Antibody Fv design against a RelE/StbE family toxin

This site on a bacterial RelE/StbE family mRNA interferase, a type II toxin-antitoxin system toxin, posed a mixed chemical problem. Hydrophobic side chains lay beside a basic helix and strands bearing polar and acidic groups, so a binder had to cover nonpolar surface while accommodating both kinds of charge. Every structure and binding outcome here was computed, and none was measured.

Target: MTASFTLRFRKQYQKLSQEHKTKFDKQLTFLLANLRHPSLRAKKYDETNDIWQARVDDDYRFYFQIDGETYVLLSIIPHPK

Starting Fv: VH: QVQLVQSGAEVKKPGASVKVSCKASGYSLSRVNIHWVRQAPGQGLEWIGEFETRIRTTNYNEKFKSKATMTVDTSTNTAYMELSSLRSEDTAVYYCASVQFLSPTEIKEYWGQGTLVTVSS VL: DIQMTQSPSSLSASVGDRVTITCSASSSINVAYWYQQKPGKAPKLLIYDTNKLQSGVPSRFSGSGSGTDYTFTISSLQPEDIATYYCQQDTEDPATFGQGTKVEIK

Residues were numbered sequentially along each chain. H: and L: mark the heavy and light chains, and unprefixed residues belong to the target. Each trial was compared with the parent sequence, the best design up to that point.

Trial 1. Alanine in place of H:Pro104 (CDR-H3), with tyrosine in place of L:Asp90 (CDR-L3), gave a predicted affinity gain. The proline had rested against Phe5, Tyr13 and Phe24, whereas the alanine made no steady contact. The tyrosine traded a backbone hydrogen bond to Lys11 for packing against Leu7 and Lys11. The pose shifted, adding salt bridges to Asp67 and Arg8 but taking H:Phe101 off Phe5 and Leu7. Neither change could be credited alone, and both were carried forward.

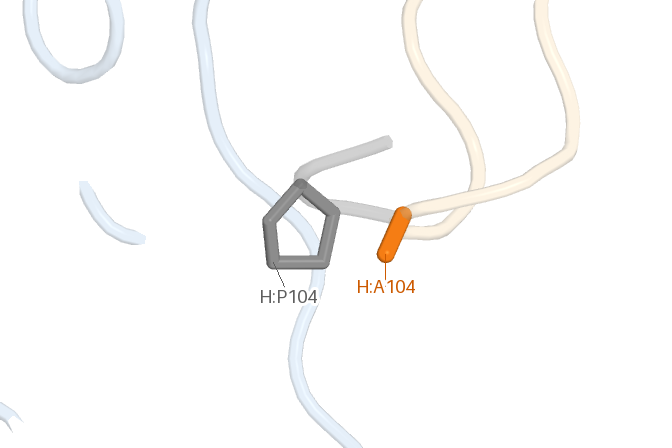
Alanine in place of H:Pro104, with no target residue near enough to draw; close-ups show old side chains gray, new ones orange and target residues blue. In every panel, a dashed line is a polar contact in that particular model; only those that persist from model to model count as bonds in the text.

Trial 2. Applied to this binder, glutamate in place of L:Tyr90 was predicted to be highly detrimental. No reliable pose emerged. The ring had covered Leu7 and Lys11, and a carboxylate was probably a poor substitute beside the leucine, despite the nearby positive charge.

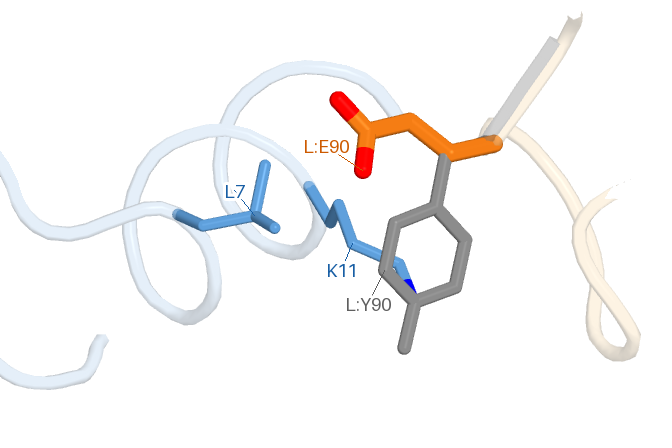
Glutamate in place of L:Tyr90, overlaid on the parent pose with Leu7 and Lys11.

Trial 3. The variant with aspartate in place of H:Arg31 (CDR-H1) engaged the target more strongly than the parent sequence in the prediction. The arginine's salt bridge to Asp67 gave way to a hydrogen bond from aspartate to Ser4. The pose moved again: H:Glu52 left Arg8 and regained a hydrogen bond to the Leu7 backbone, while H:Ile55 settled against Thr6. This rearrangement may have mattered as much as the new bond. The change was kept.

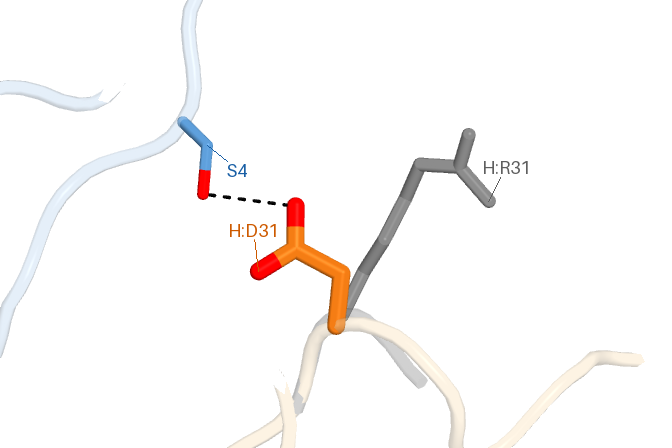
Aspartate in place of H:Arg31, shown with Ser4.

Trial 4. Threonine in place of both H:Arg54 (CDR-H2) and H:Phe101 (CDR-H3) brought a large loss of predicted affinity. The arginine had paired with Asp67 and contacted Ser4, Thr70 and Val72; its replacement reached only Val72. H:Thr101 gained a hydrogen bond to the Phe5 backbone but lost Leu7. Both smaller side chains left target surface uncovered, though their effects could not be separated.

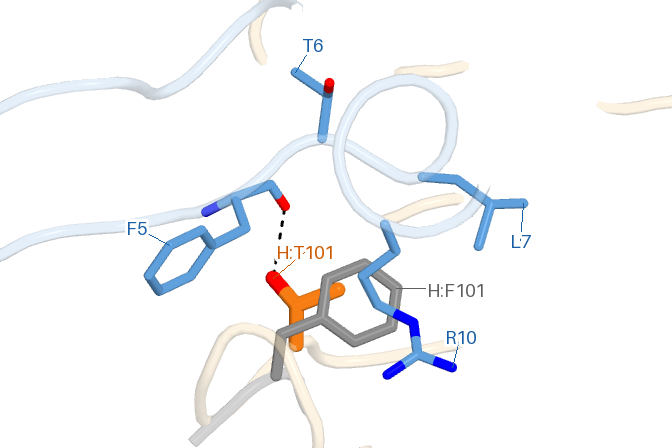
Threonine in place of H:Phe101, with Phe5, Thr6, Leu7 and Arg10.

Trial 5. Methionine in place of L:Asp49 (CDR-L2) was predicted to be very harmful to binding. The aspartate had formed a salt bridge with Arg10 and a hydrogen bond with Gln14, and the variant could not be placed with confidence. A neutral thioether presumably could not satisfy this polar face of the helix.

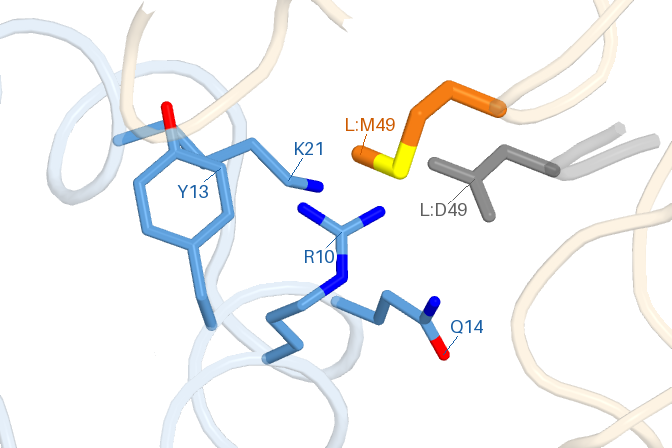
Methionine in place of L:Asp49, with Arg10, Tyr13, Gln14 and Lys21.

Trial 6. With threonine in place of H:Ser103 (CDR-H3) and lysine in place of framework residue L:Tyr48, the modelled binder engaged the target less strongly than the parent sequence. Serine and threonine both only grazed Phe5, and the lysine lost the tyrosine's faint contact with Arg10. Elsewhere, H:Asp31 lost Ser4, H:Phe101 lost Leu7 and H:Ala104 lost the contact it had by then made with Phe5. A positive charge near Arg10 may have been unwelcome, but neither change was tested alone.

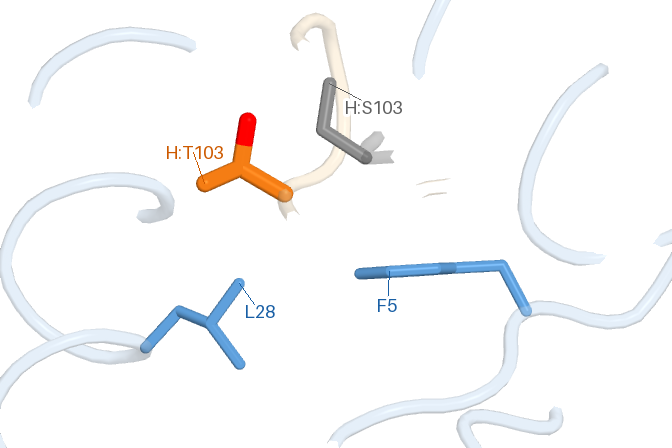
Threonine in place of H:Ser103, with Phe5 and Leu28.

Trial 7. Leucine in place of H:Asn33 (CDR-H1) raised predicted affinity. The asparagine had only brushed Leu7, whereas the leucine packed against it, and H:Glu52 gained contact with Thr6. A nonpolar side chain of similar size likely suited Leu7 better than an amide did. This change joined the parent sequence.

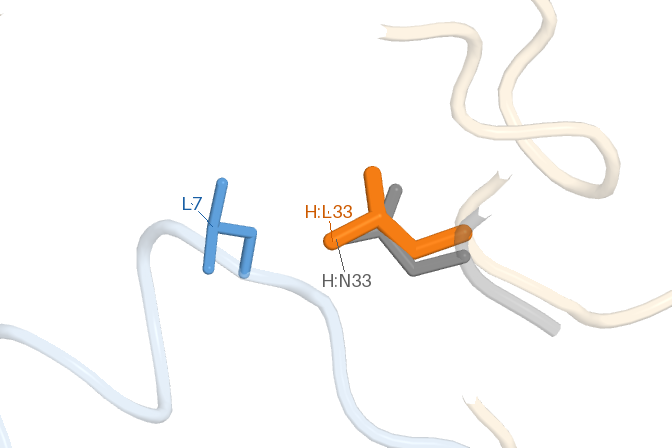
Leucine in place of H:Asn33, shown with Leu7.

Trial 8. Applied to the new parent sequence, tyrosine in place of H:Ser103 was predicted to be strongly detrimental. The serine had scarcely met Phe5 and Arg10. The tyrosine lay against Ala3, Phe5, Leu28 and Leu32 and formed a main-chain hydrogen bond with Ala3. These richer contacts did not explain the result.

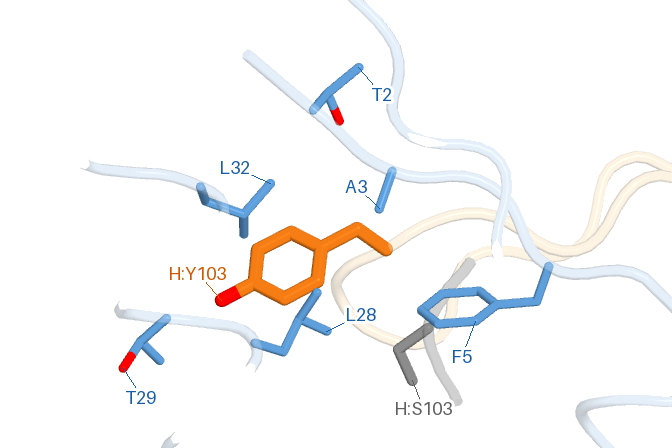
Tyrosine in place of H:Ser103, with target residues including Ala3, Phe5, Leu28 and Leu32.

Trial 9. The variant with aspartate in place of H:Glu52 (CDR-H2) was computed to bind far less strongly than the parent sequence. Glutamate had packed against Thr6 and Leu7 and hydrogen-bonded to the Leu7 backbone, while aspartate hardly reached either residue. The charge was unchanged, so the missing methylene probably left the carboxylate short of its partner.

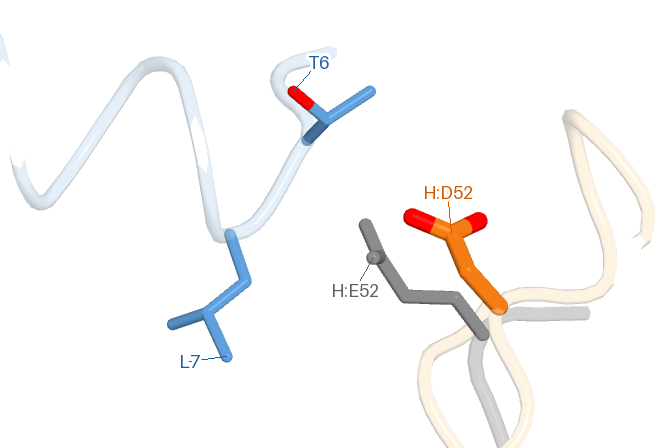
Aspartate in place of H:Glu52, with Thr6 and Leu7.

Trial 10. Threonine in place of H:Asp31 lowered predicted affinity. The hydrogen bond to Ser4 disappeared, and no steady contact replaced it. Like the earlier arginine, threonine apparently could not present an acceptor to Ser4 as aspartate did.

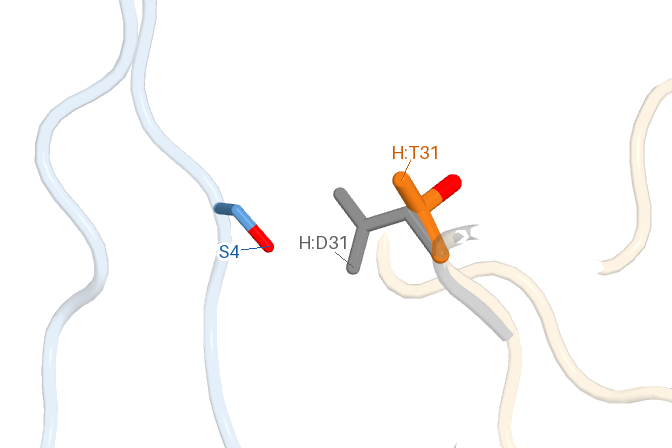
Threonine in place of H:Asp31, shown with Ser4.

Trial 11. Leucine in place of H:Glu106 (CDR-H3) was predicted to be about neutral for binding. Both side chains only skimmed Arg10, which suggested that this glutamate's charge contributed little. The parent sequence was retained.

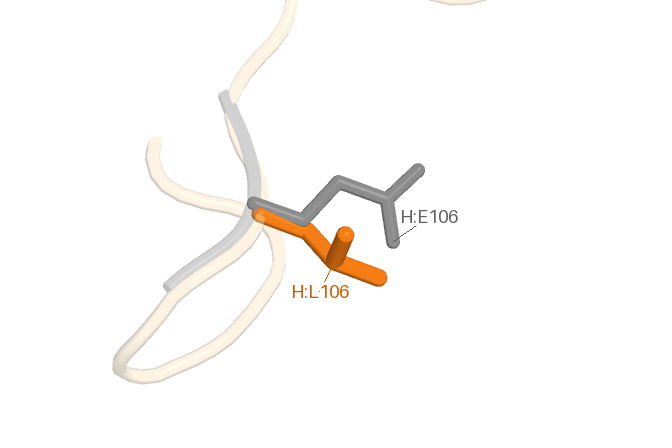
Leucine in place of H:Glu106, with no target residue near enough to draw.

Trial 12. With tyrosine in place of H:Ser103 and phenylalanine in place of H:Ala104, the binder was expected to engage the target much less strongly than the parent sequence. The tyrosine again reached Ala3, Leu28 and Leu32. The phenylalanine kept the alanine's contacts with Phe5 and Tyr13 and added Phe24 and Asp25, but the backbone hydrogen bond to Arg10 was lost. H:Thr105 left Tyr13, and H:Ile55 and H:Phe101 left Thr6, possibly displaced by the added bulk. Since the tyrosine alone had fared poorly, the phenylalanine's share was unclear.

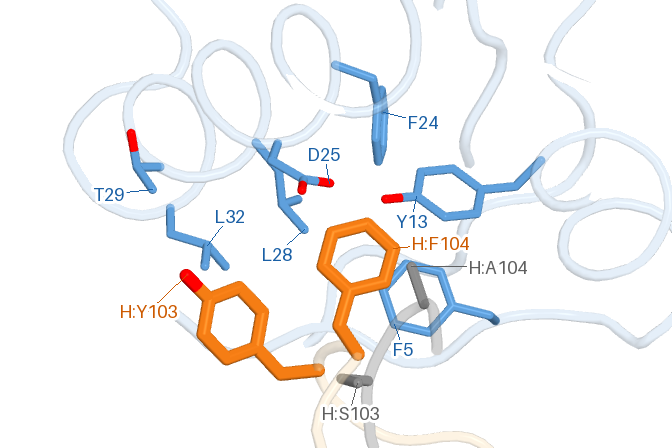
Tyrosine in place of H:Ser103 and phenylalanine in place of H:Ala104, with target residues including Phe5, Tyr13, Phe24 and Leu28.

Trial 13. Aspartate in place of H:Leu33 caused a large drop in predicted affinity. Its packing against Leu7 vanished, H:Phe101 lost Thr6 and Leu7, and H:Glu52 lost Thr6. Together with the asparagine comparison, this suggested that Leu7 called for a nonpolar neighbor.

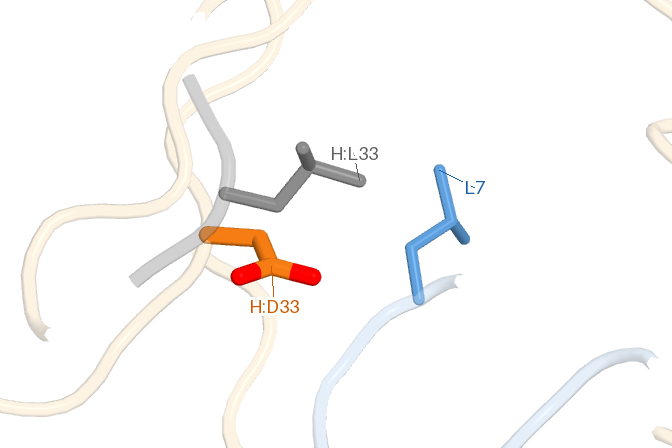
Aspartate in place of H:Leu33, shown with Leu7.

Trial 14. Applied to this binder, tyrosine in place of H:Phe101 was predicted to be detrimental. The ring stayed against Phe5 and Arg10 but no longer touched Thr6 or Leu7. The added hydroxyl may have pushed it away from that part of the site.

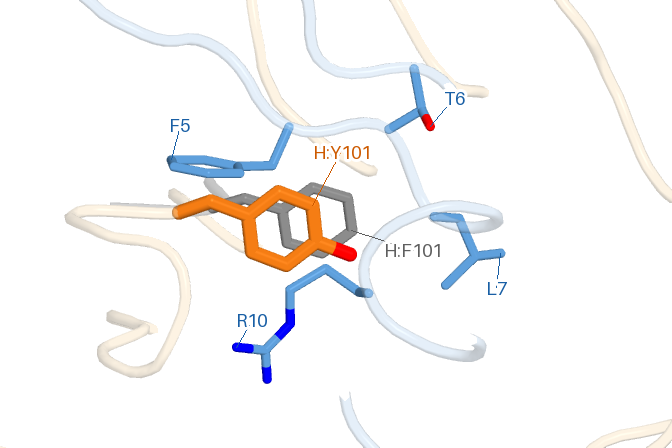
Tyrosine in place of H:Phe101, with Phe5, Thr6, Leu7 and Arg10.

Trial 15. The variant with asparagine in place of H:Phe101 and isoleucine in place of H:Ser103 was predicted to bind far more weakly than the parent sequence. It yielded no trustworthy pose. Removing the ring that spanned Phe5, Thr6, Leu7 and Arg10 was a plausible cause, although the isoleucine may also have contributed.

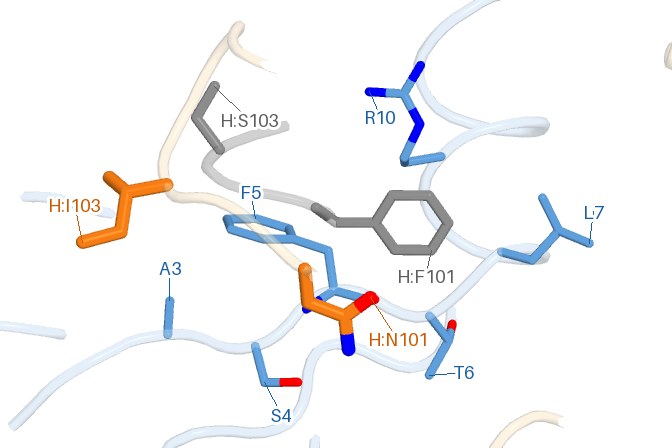
Asparagine in place of H:Phe101 and isoleucine in place of H:Ser103, overlaid on the parent pose with Ala3 through Leu7 and Arg10.

The best design came from trial 7 and carried H:Asp31, H:Leu33, H:Ala104 and L:Tyr90. It was predicted to bind far better than the starting Fv, with a confidently modelled interface.

Final Fv: VH: QVQLVQSGAEVKKPGASVKVSCKASGYSLSDVLIHWVRQAPGQGLEWIGEFETRIRTTNYNEKFKSKATMTVDTSTNTAYMELSSLRSEDTAVYYCASVQFLSATEIKEYWGQGTLVTVSS VL: DIQMTQSPSSLSASVGDRVTITCSASSSINVAYWYQQKPGKAPKLLIYDTNKLQSGVPSRFSGSGSGTDYTFTISSLQPEDIATYYCQQYTEDPATFGQGTKVEIK

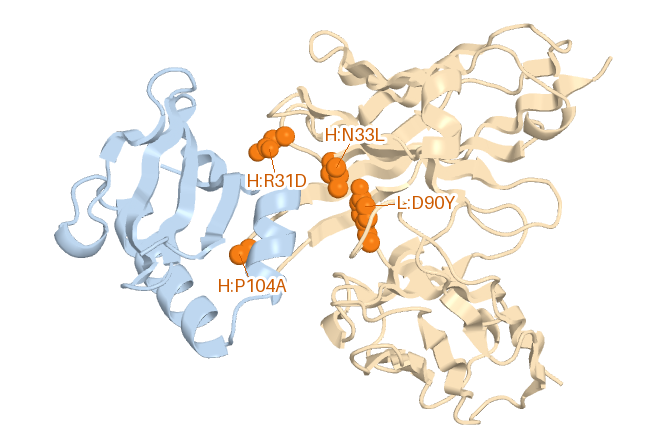
The final complex, with the target pale blue, the binder pale orange and side chains that differ from the start as orange spheres.

The predictions favored nonpolar cover for Leu7, supplied by leucine at H:33, phenylalanine at H:101 and the tyrosine ring at L:90. Around that core they favored well-placed carboxylates: aspartate at H:31 for Ser4, the longer glutamate at H:52 for the Leu7 backbone, and aspartate at L:49 for Arg10 and Gln14. Arginine at H:54 paired with Asp67 and alanine at H:104 lay against Phe5 and Tyr13, although neither was varied alone. H:106 tolerated leucine.

The predictions argued against acidic side chains at H:33 or L:90, a hydroxyl on the H:101 ring, a shorter acid at H:52 and methionine at L:49. They also favored keeping serine at H:103, since every variant with a larger residue there fared worse, even when it touched more of the target.